The starting design was a 118-residue nanobody modelled against an internal head protein from the Straboviridae phages. All structures and binding outcomes here came from computation, and none was tested by experiment.

Target sequence: MKTFDEFLNESKDFSVEFQYRFSKYDEIEGYRAVIIGSKNENDVVDVIEAKDLKTILNSSKFKKFNISKAIVAKTEVNLNSKDIEKALKSTL

Starting nanobody: QVQLVETGGGLVQAGGSLRLSCATSGFTGDIYFEGWYRQAPGKERELVASIISGGRLDYADSVKGRFTISRDNAKNTISLEMNSLKPDDTAVYYCNIDELGGLFKTNWGQGTQVTVSS

Predicted complex (target, then binder):
Amino acid sequence: MKTFDEFLNESKDFSVEFQYRFSKYDEIEGYRAVIIGSKNENDVVDVIEAKDLKTILNSSKFKKFNISKAIVAKTEVNLNSKDIEKALKSTL
Amino acid sequence: QVQLVETGGGLVQAGGSLRLSCATSGFTGDIYFEGWYRQAPGKERELVASIISGGRLDYADSVKGRFTISRDNAKNTISLEMNSLKPDDTAVYYCNIDELGGLFKTNWGQGTQVTVSS
């Protein structure tokens, strides 16, 4: 039997939007994963940043979320570093 | 194009107060994050205060209880009220915002210098 906390986490359905993070000199410094709650598409519940995508995807902070949908610039993408990076590069 | 202009910096004695302002305009998407950052010489830029999704506030541990972030929607400004300032707060302060669904780079302003003397 699942705990109440486990039930709440499993019943939540999150999306993630990936973005580049830019320096003040317009250079790519890293990546950002914006975690979006399922009940309101504009409800951001967390932001996770790192210098590379694999660090974000492997982090315990990111893995806490049950991600059902990954997005780059309003387009759904597969949740892996290769496809996310390809989609991000196409926004440049 | 997002435009961000920071003002309100200056020289202040330890224990003093300053209020920084950030004029914001040119957004093309849904703003989900508004923040104040600082960068001291030889250090990385750090987030000190933020507003997420129009209401949730977060602060770096080093400034909790001393700094207050707020937004004035009528004036399109983001403010940082800084109290009980310490020499370690000396830095260039920058504001920034982030959008969902946007394709544009996050633009930085020139920042505003805060210098806290002992």

Residues are numbered sequentially along each chain, not by an antibody scheme.

The nanobody lay across the target's strands and neighbouring loops. Its CDR1 Tyr32 hydrogen-bonded to target Gln19 and rested on target Val34, Val44 and Val47, a hydrophobic patch whose Val44 also met binder Ile52, Ser53 and Leu100. CDR3 Asp98 formed a salt bridge with target Arg32. In the framework, Arg45 paired with target Glu29 while sitting near the like-charged target Arg21, and Tyr94 and Trp108 engaged the target's stretch from Phe22 to Lys24. This design served as the first lead.

## Mutant 1

Tyr32→Phe and Ile52→Phe altered two binder residues on the valine patch, and Thr106→Asp replaced a CDR3 residue that grazed target Phe22 and Ser23. The mutant was predicted to weaken binding. It could not be placed reliably, though phenylalanine necessarily lacked the hydroxyl with which Tyr32 could bond to target Gln19.

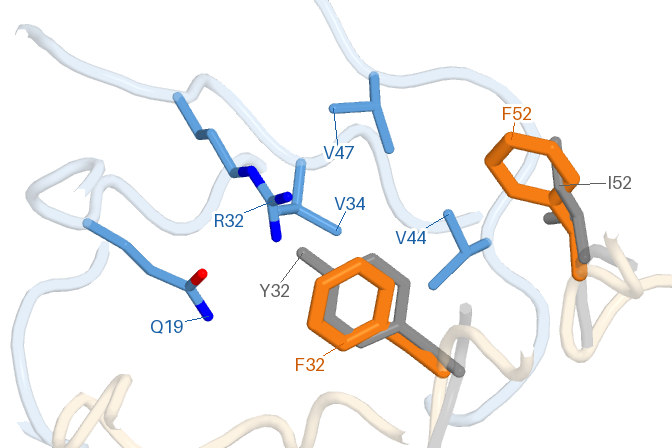
Tyr32→Phe and Ile52→Phe near target Gln19, Val34, Val44 and Val47, with old side chains gray, new ones orange and target residues blue. These views use one predicted model apiece and draw its polar contacts as dashes; the text follows the consensus of the predictions, so the two can differ.

## Mutant 2

In CDR3, Leu100→Met changed a side chain lying against target Val44, and Gly101→Thr a residue whose backbone bonded to target Glu17. The pair was predicted to be harmless but no help, so the current lead stayed. Methionine may have preserved leucine's hydrophobic role, although the pose was too uncertain to tell.

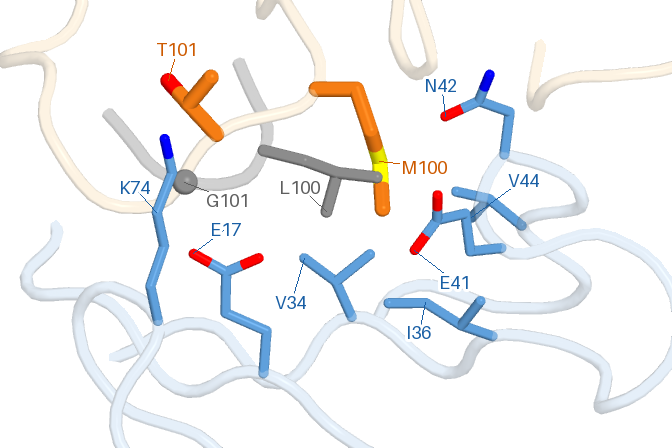
Leu100→Met and Gly101→Thr near target Glu17, Ile36 and Val44.

## Mutant 3

Tyr32→Leu and Ile52→Val put smaller aliphatic side chains on the valine patch. Together they were predicted to impair binding. No trustworthy pose emerged; the pair perhaps covered less of the patch, and leucine could not supply the hydrogen bond to target Gln19.

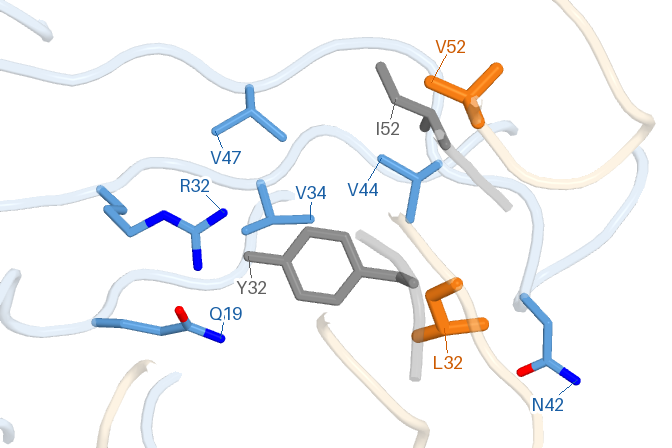
Tyr32→Leu and Ile52→Val near target Gln19, Val34, Val44 and Val47.

## Mutant 4

Tyr32→Ile at the patch came with Arg56→Thr, in a CDR2 residue brushing target Val45 and Asp46, and Asp98→Arg, at the salt bridge with target Arg32. This set was predicted to destabilize the complex. Its placement was unresolved, but facing an arginine with another arginine and losing the aromatic ring were both plausible costs.

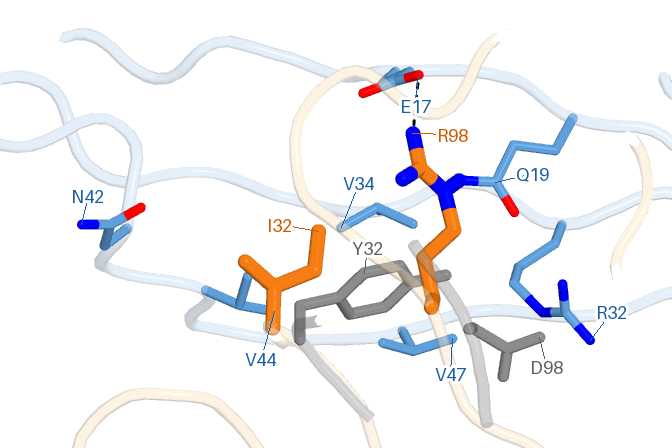
Tyr32→Ile and Asp98→Arg near target Gln19, Arg32 and Val34.

## Mutant 5

Asp30→Gly in CDR1 and Arg56→His changed residues with only glancing contacts, to target Asn42 and to target Val45 and Asp46 respectively. Ile52→Thr changed one resting on target Val44. The combination was predicted to be harmful. There was no dependable pose, though a polar threonine may have suited the valine less well.

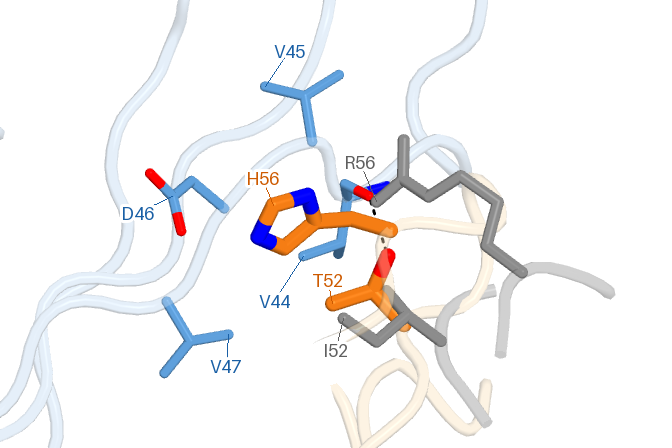
Ile52→Thr and Arg56→His near target Val44, Val45, Asp46 and Val47.

## Mutant 6

Tyr32→Lys brought a charge to the valine patch. In CDR3, Leu103→Gln replaced a contact with target Ala73 and Thr91, and Asn107→Tyr a faint one with target Asp26. Binding was predicted to weaken. The model settled on no clear arrangement, but burying a lysine among valines would probably have been costly.

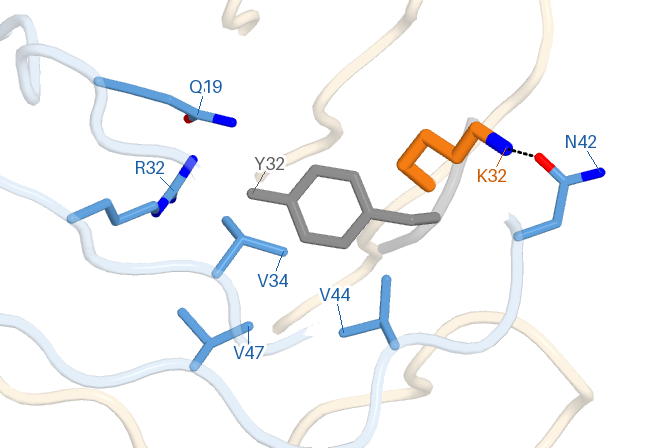
Tyr32→Lys near target Gln19, Arg32, Val34, Val44 and Val47.

## Mutant 7

Ile52→Arg and Leu100→Val changed two binder neighbours of target Val44, while Lys105→Leu replaced a CDR3 residue lying against target Phe22 and Asp26. These mutations were predicted to be damaging. With the pose in doubt, the cause could only be guessed: less hydrophobic cover for the valine, or the loss of a positive charge beside the aspartate.

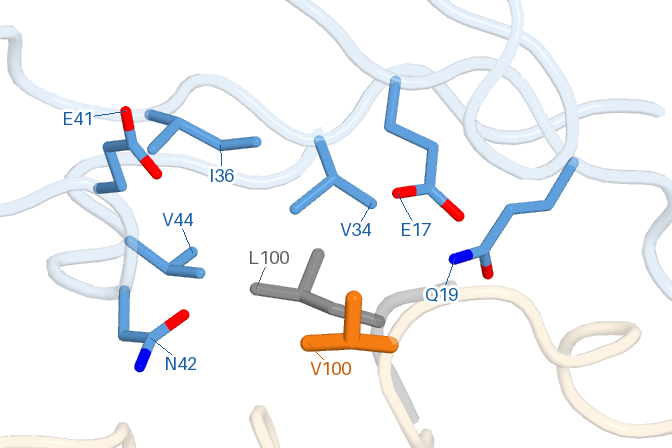
Leu100→Val, with the mutant laid onto the earlier design's pose, near target Glu17, Val34, Ile36 and Val44.

## Mutant 8

Ser53→Val replaced a CDR2 residue hydrogen-bonded to the backbone of target Val44, and Lys105→Ile the lysine beside target Phe22 and Asp26. The two were predicted to impair binding. No firm pose was found, but both put hydrocarbon next to polar target groups, which may have left those groups without partners.

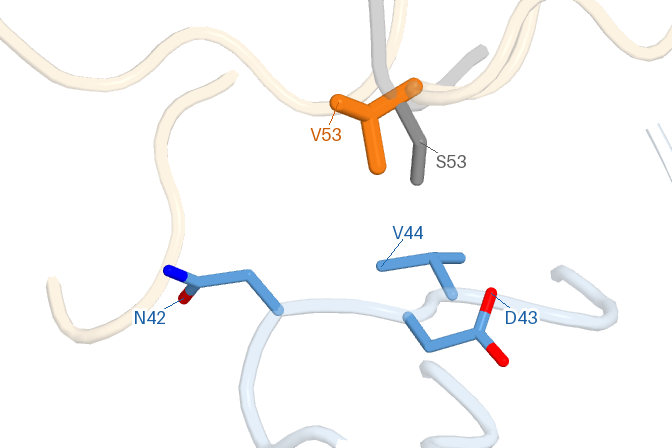
Ser53→Val near target Asn42, Asp43 and Val44.

## Mutant 9

Ser53→Asn changed the same backbone-bonding serine, and Leu100→Arg the leucine on target Val44. This mutant was predicted to strengthen binding and became the current lead.

Arg100 formed a salt bridge with target Glu17 and a hydrogen bond to the backbone of target Glu41, while Asn53 only skimmed the surface. Binder Tyr37, Ile52 and Arg56 gained contacts with target Glu49, Asp46 and Phe4 respectively, and binder Glu99 and Gly101 lost their backbone bonds. Arginine's reach from the hydrophobic patch to its acidic rim seemed the likeliest benefit, though it was not tested alone.

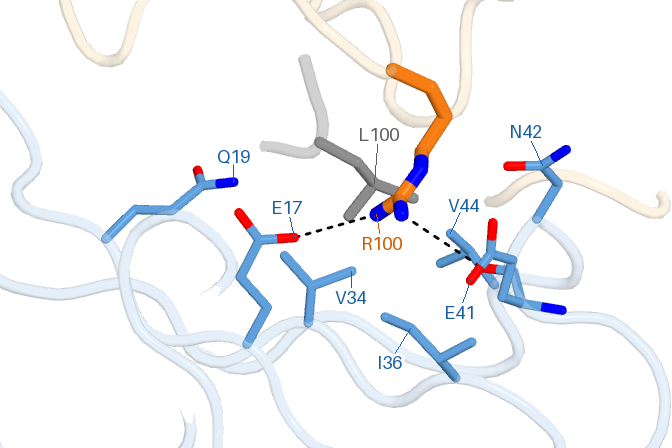
Leu100→Arg near target Glu17, Ile36, Glu41 and Val44.

## Mutant 10

Asp58→Asn neutralized a binder residue that paired with target Lys61 but sat near the like-charged target Asp46. Arg100→Leu restored leucine opposite target Glu17. The result was predicted to destabilize the complex relative to the current lead.

Asn58 hydrogen-bonded to target Asp46, and Leu100 lay against target Asn42. Giving up both salt bridges apparently outweighed relieving the repulsion.

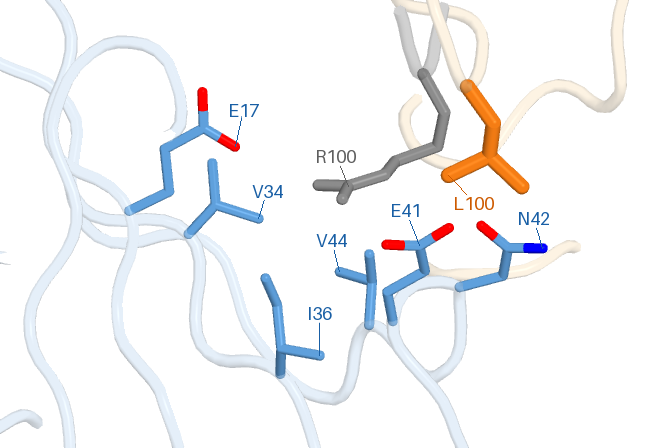
Arg100→Leu near target Glu17, Glu41, Asn42 and Val44.

## Mutant 11

Asp30→Tyr changed a binder residue with no consistent contact, Asp98→Gly removed the partner of target Arg32, and Phe104→Tyr altered a CDR3 ring resting on target Gln19. The trio was predicted to be advantageous, and all three were carried forward.

Tyr30 settled on target Asn42 and Tyr104 on target Arg21. Gly98 hardly reached target Arg32, but the backbone of binder Ile97 now bonded to it, and that of Glu99 regained target Gln19. A few contacts elsewhere lapsed, including the bond from binder Tyr32 to target Arg32. Added aromatic contact and a more flexible CDR3 may have offset the lost salt bridge.

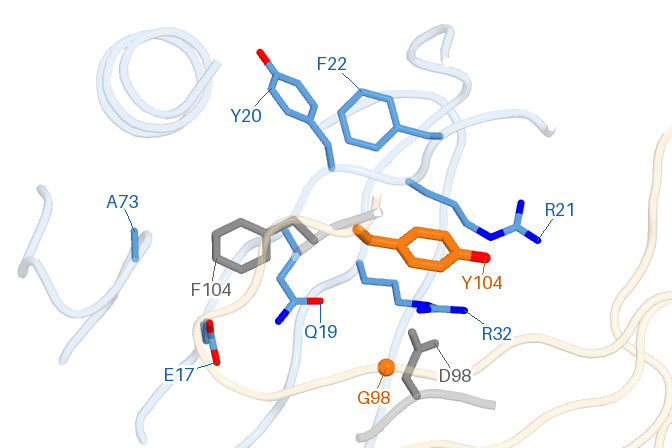
Phe104→Tyr and Asp98→Gly near target Gln19, Arg21 and Arg32.

## Mutant 12

Ile97→Phe and Glu99→Asp changed residues whose backbones bonded to target Arg32 and Gln19. Arg100→Glu reversed the charge of a side chain engaging target Glu17, Ile36, Glu41 and Asn42. The mutant was predicted to weaken binding greatly.

Phe97 kept only a trace of contact, Asp99 and Glu100 held none steadily, and binder Tyr30 and Asn53 lost target Asn42. Repulsion between Glu100 and the target's acidic rim probably contributed.

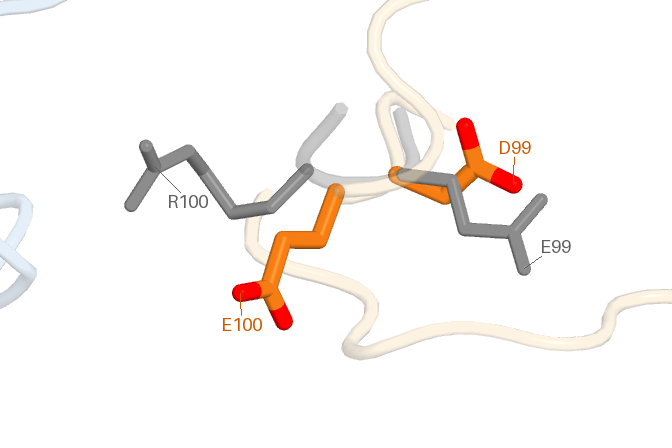
Arg100→Glu and Glu99→Asp, with the old binder laid onto the new pose and no target residue close enough to be drawn.

## Mutant 13

Arg100→Leu and Gly101→Arg shifted the arginine one place along CDR3, to a position whose backbone bonded to target Glu17. Tyr104→Leu replaced the ring on target Arg21. The mutations were predicted to be harmful.

Leu100 lay against target Glu17, Val34, Ile36 and Val44. Arg101 kept the backbone bond and reached target Glu41 and Asn42, but formed no salt bridge. Leu104 had no lasting contact, and binder Tyr32 lost target Gln19. The arginine's exact position, the ring at 104, or both seemed to matter.

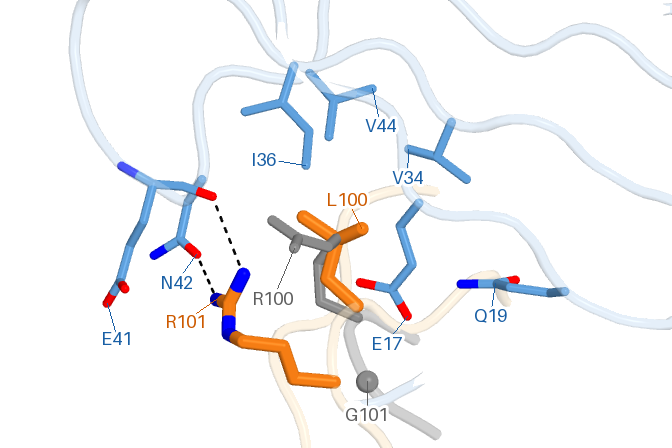
Arg100→Leu and Gly101→Arg near target Glu17, Ile36, Glu41 and Asn42.

## Mutant 14

Ile97→Trp enlarged the residue whose backbone met target Arg32, Tyr104→Glu replaced the ring on target Arg21, and Thr106→Lys changed a neighbour of target Asp26. This combination was predicted to impair binding severely. No credible pose remained to explain it. The new charges looked complementary to their neighbours, so crowding by tryptophan or loss of the tyrosine were possible causes.

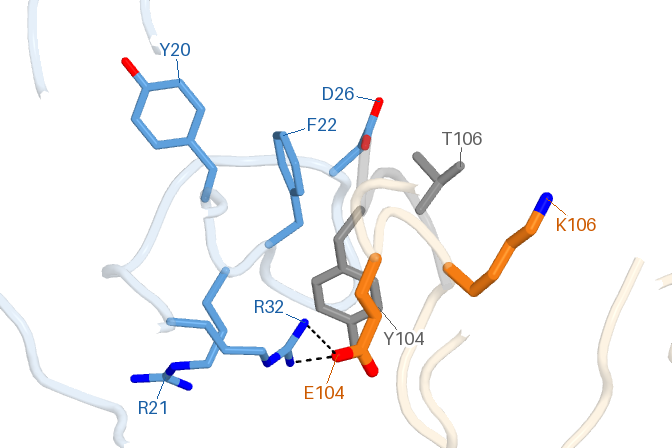
Thr106→Lys and Tyr104→Glu near target Arg21, Phe22, Asp26 and Arg32.

## Mutant 15

Asn96→Asp put a charge on a CDR3 residue hydrogen-bonded to target Arg32. Leu103→Ser and Thr106→Asn replaced side chains lying on target Thr91 and Asp26 respectively. The set was predicted to stabilize the complex, making this the current lead.

Asp96 formed salt bridges with both target Arg21 and Arg32. Asn106 rested on target Arg21 and Phe22 and bonded to the latter's backbone, while Ser103 made no regular contact. Binder Tyr32 regained its bond to target Arg32 as Ile97 lost its own, and Arg100 lost its bond to target Asn42. A carboxylate between two arginines was an attractive explanation, but Asn106 may have shared the credit.

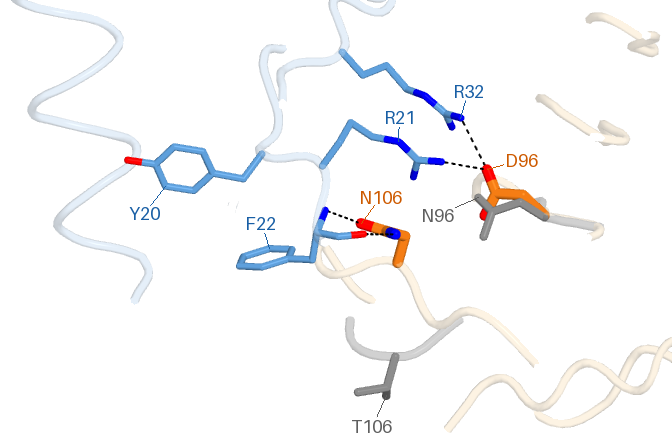
Thr106→Asn and Asn96→Asp, with the old binder laid onto the new pose, near target Arg21, Phe22 and Arg32.

## Mutant 16

Tyr32→Gln replaced the ring that covered the valine patch and bonded to target Gln19 and Arg32. Asn53→Leu changed a light contact with target Asn42 to Val44, and Lys105→Val removed a residue lying on target Phe22 and paired with target Asp26. The mutant was predicted to be highly damaging. Its pose was unreliable, but losing the central ring and a salt bridge together offered a likely reason.

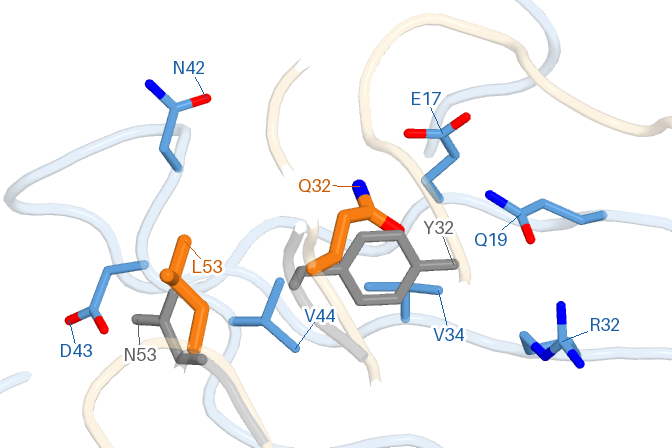
Tyr32→Gln and Asn53→Leu near target Gln19, Arg32, Asn42 and Val44.

## The final design

Mutant 15 was the best overall, with a confidently modelled interface and far better predicted binding than the start. It carried Asp30→Tyr, Ser53→Asn, Asn96→Asp, Asp98→Gly, Leu100→Arg, Leu103→Ser, Phe104→Tyr and Thr106→Asn.

Final nanobody: QVQLVETGGGLVQAGGSLRLSCATSGFTGYIYFEGWYRQAPGKERELVASIINGGRLDYADSVKGRFTISRDNAKNTISLEMNSLKPDDTAVYYCDIGERGGSYKNNWGQGTQVTVSS

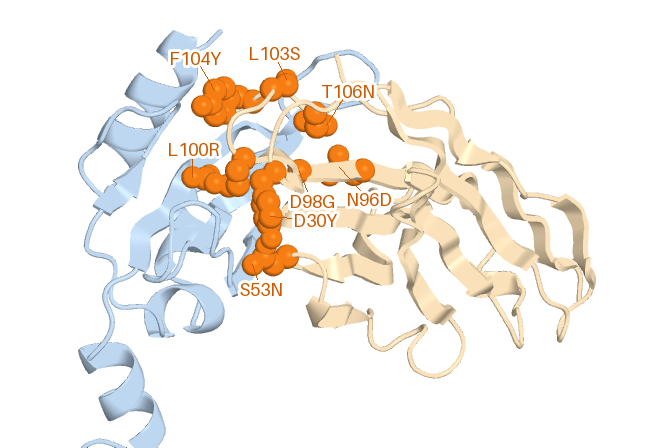
The whole final complex, with the target pale blue, the binder pale orange and side chains that differ from the start as orange spheres.

## What the target favored

The predictions favored a hydrophobic centre ringed by matched charges, although no mutation was tested alone. The target's valine patch suited binder Tyr32, with its ring and hydrogen-bonding hydroxyl, alongside Ile52 and Phe33. Every mutant replacing Tyr32 or Ile52 fared worse.

Around that centre, the models favored a long cation at binder position 100 for target Glu17, an acid at 96 for target Arg21 and Arg32, and lysine at 105 for target Asp26. Binder Glu44, Arg45 and Arg56 added salt bridges to target Lys51, Glu29 and Asp46 respectively. The backbone of target Phe22 took hydrogen bonds from binder Asn106 and Trp108, while binder Tyr30, Tyr37 and Tyr104 lay against target Asn42, Glu49 and Ala73.

The predictions argued against an acid at binder position 100, a return to leucine there, and aliphatic residues at 105. More tentatively, they discouraged bulky aromatics at 97 and removal of the ring at 104.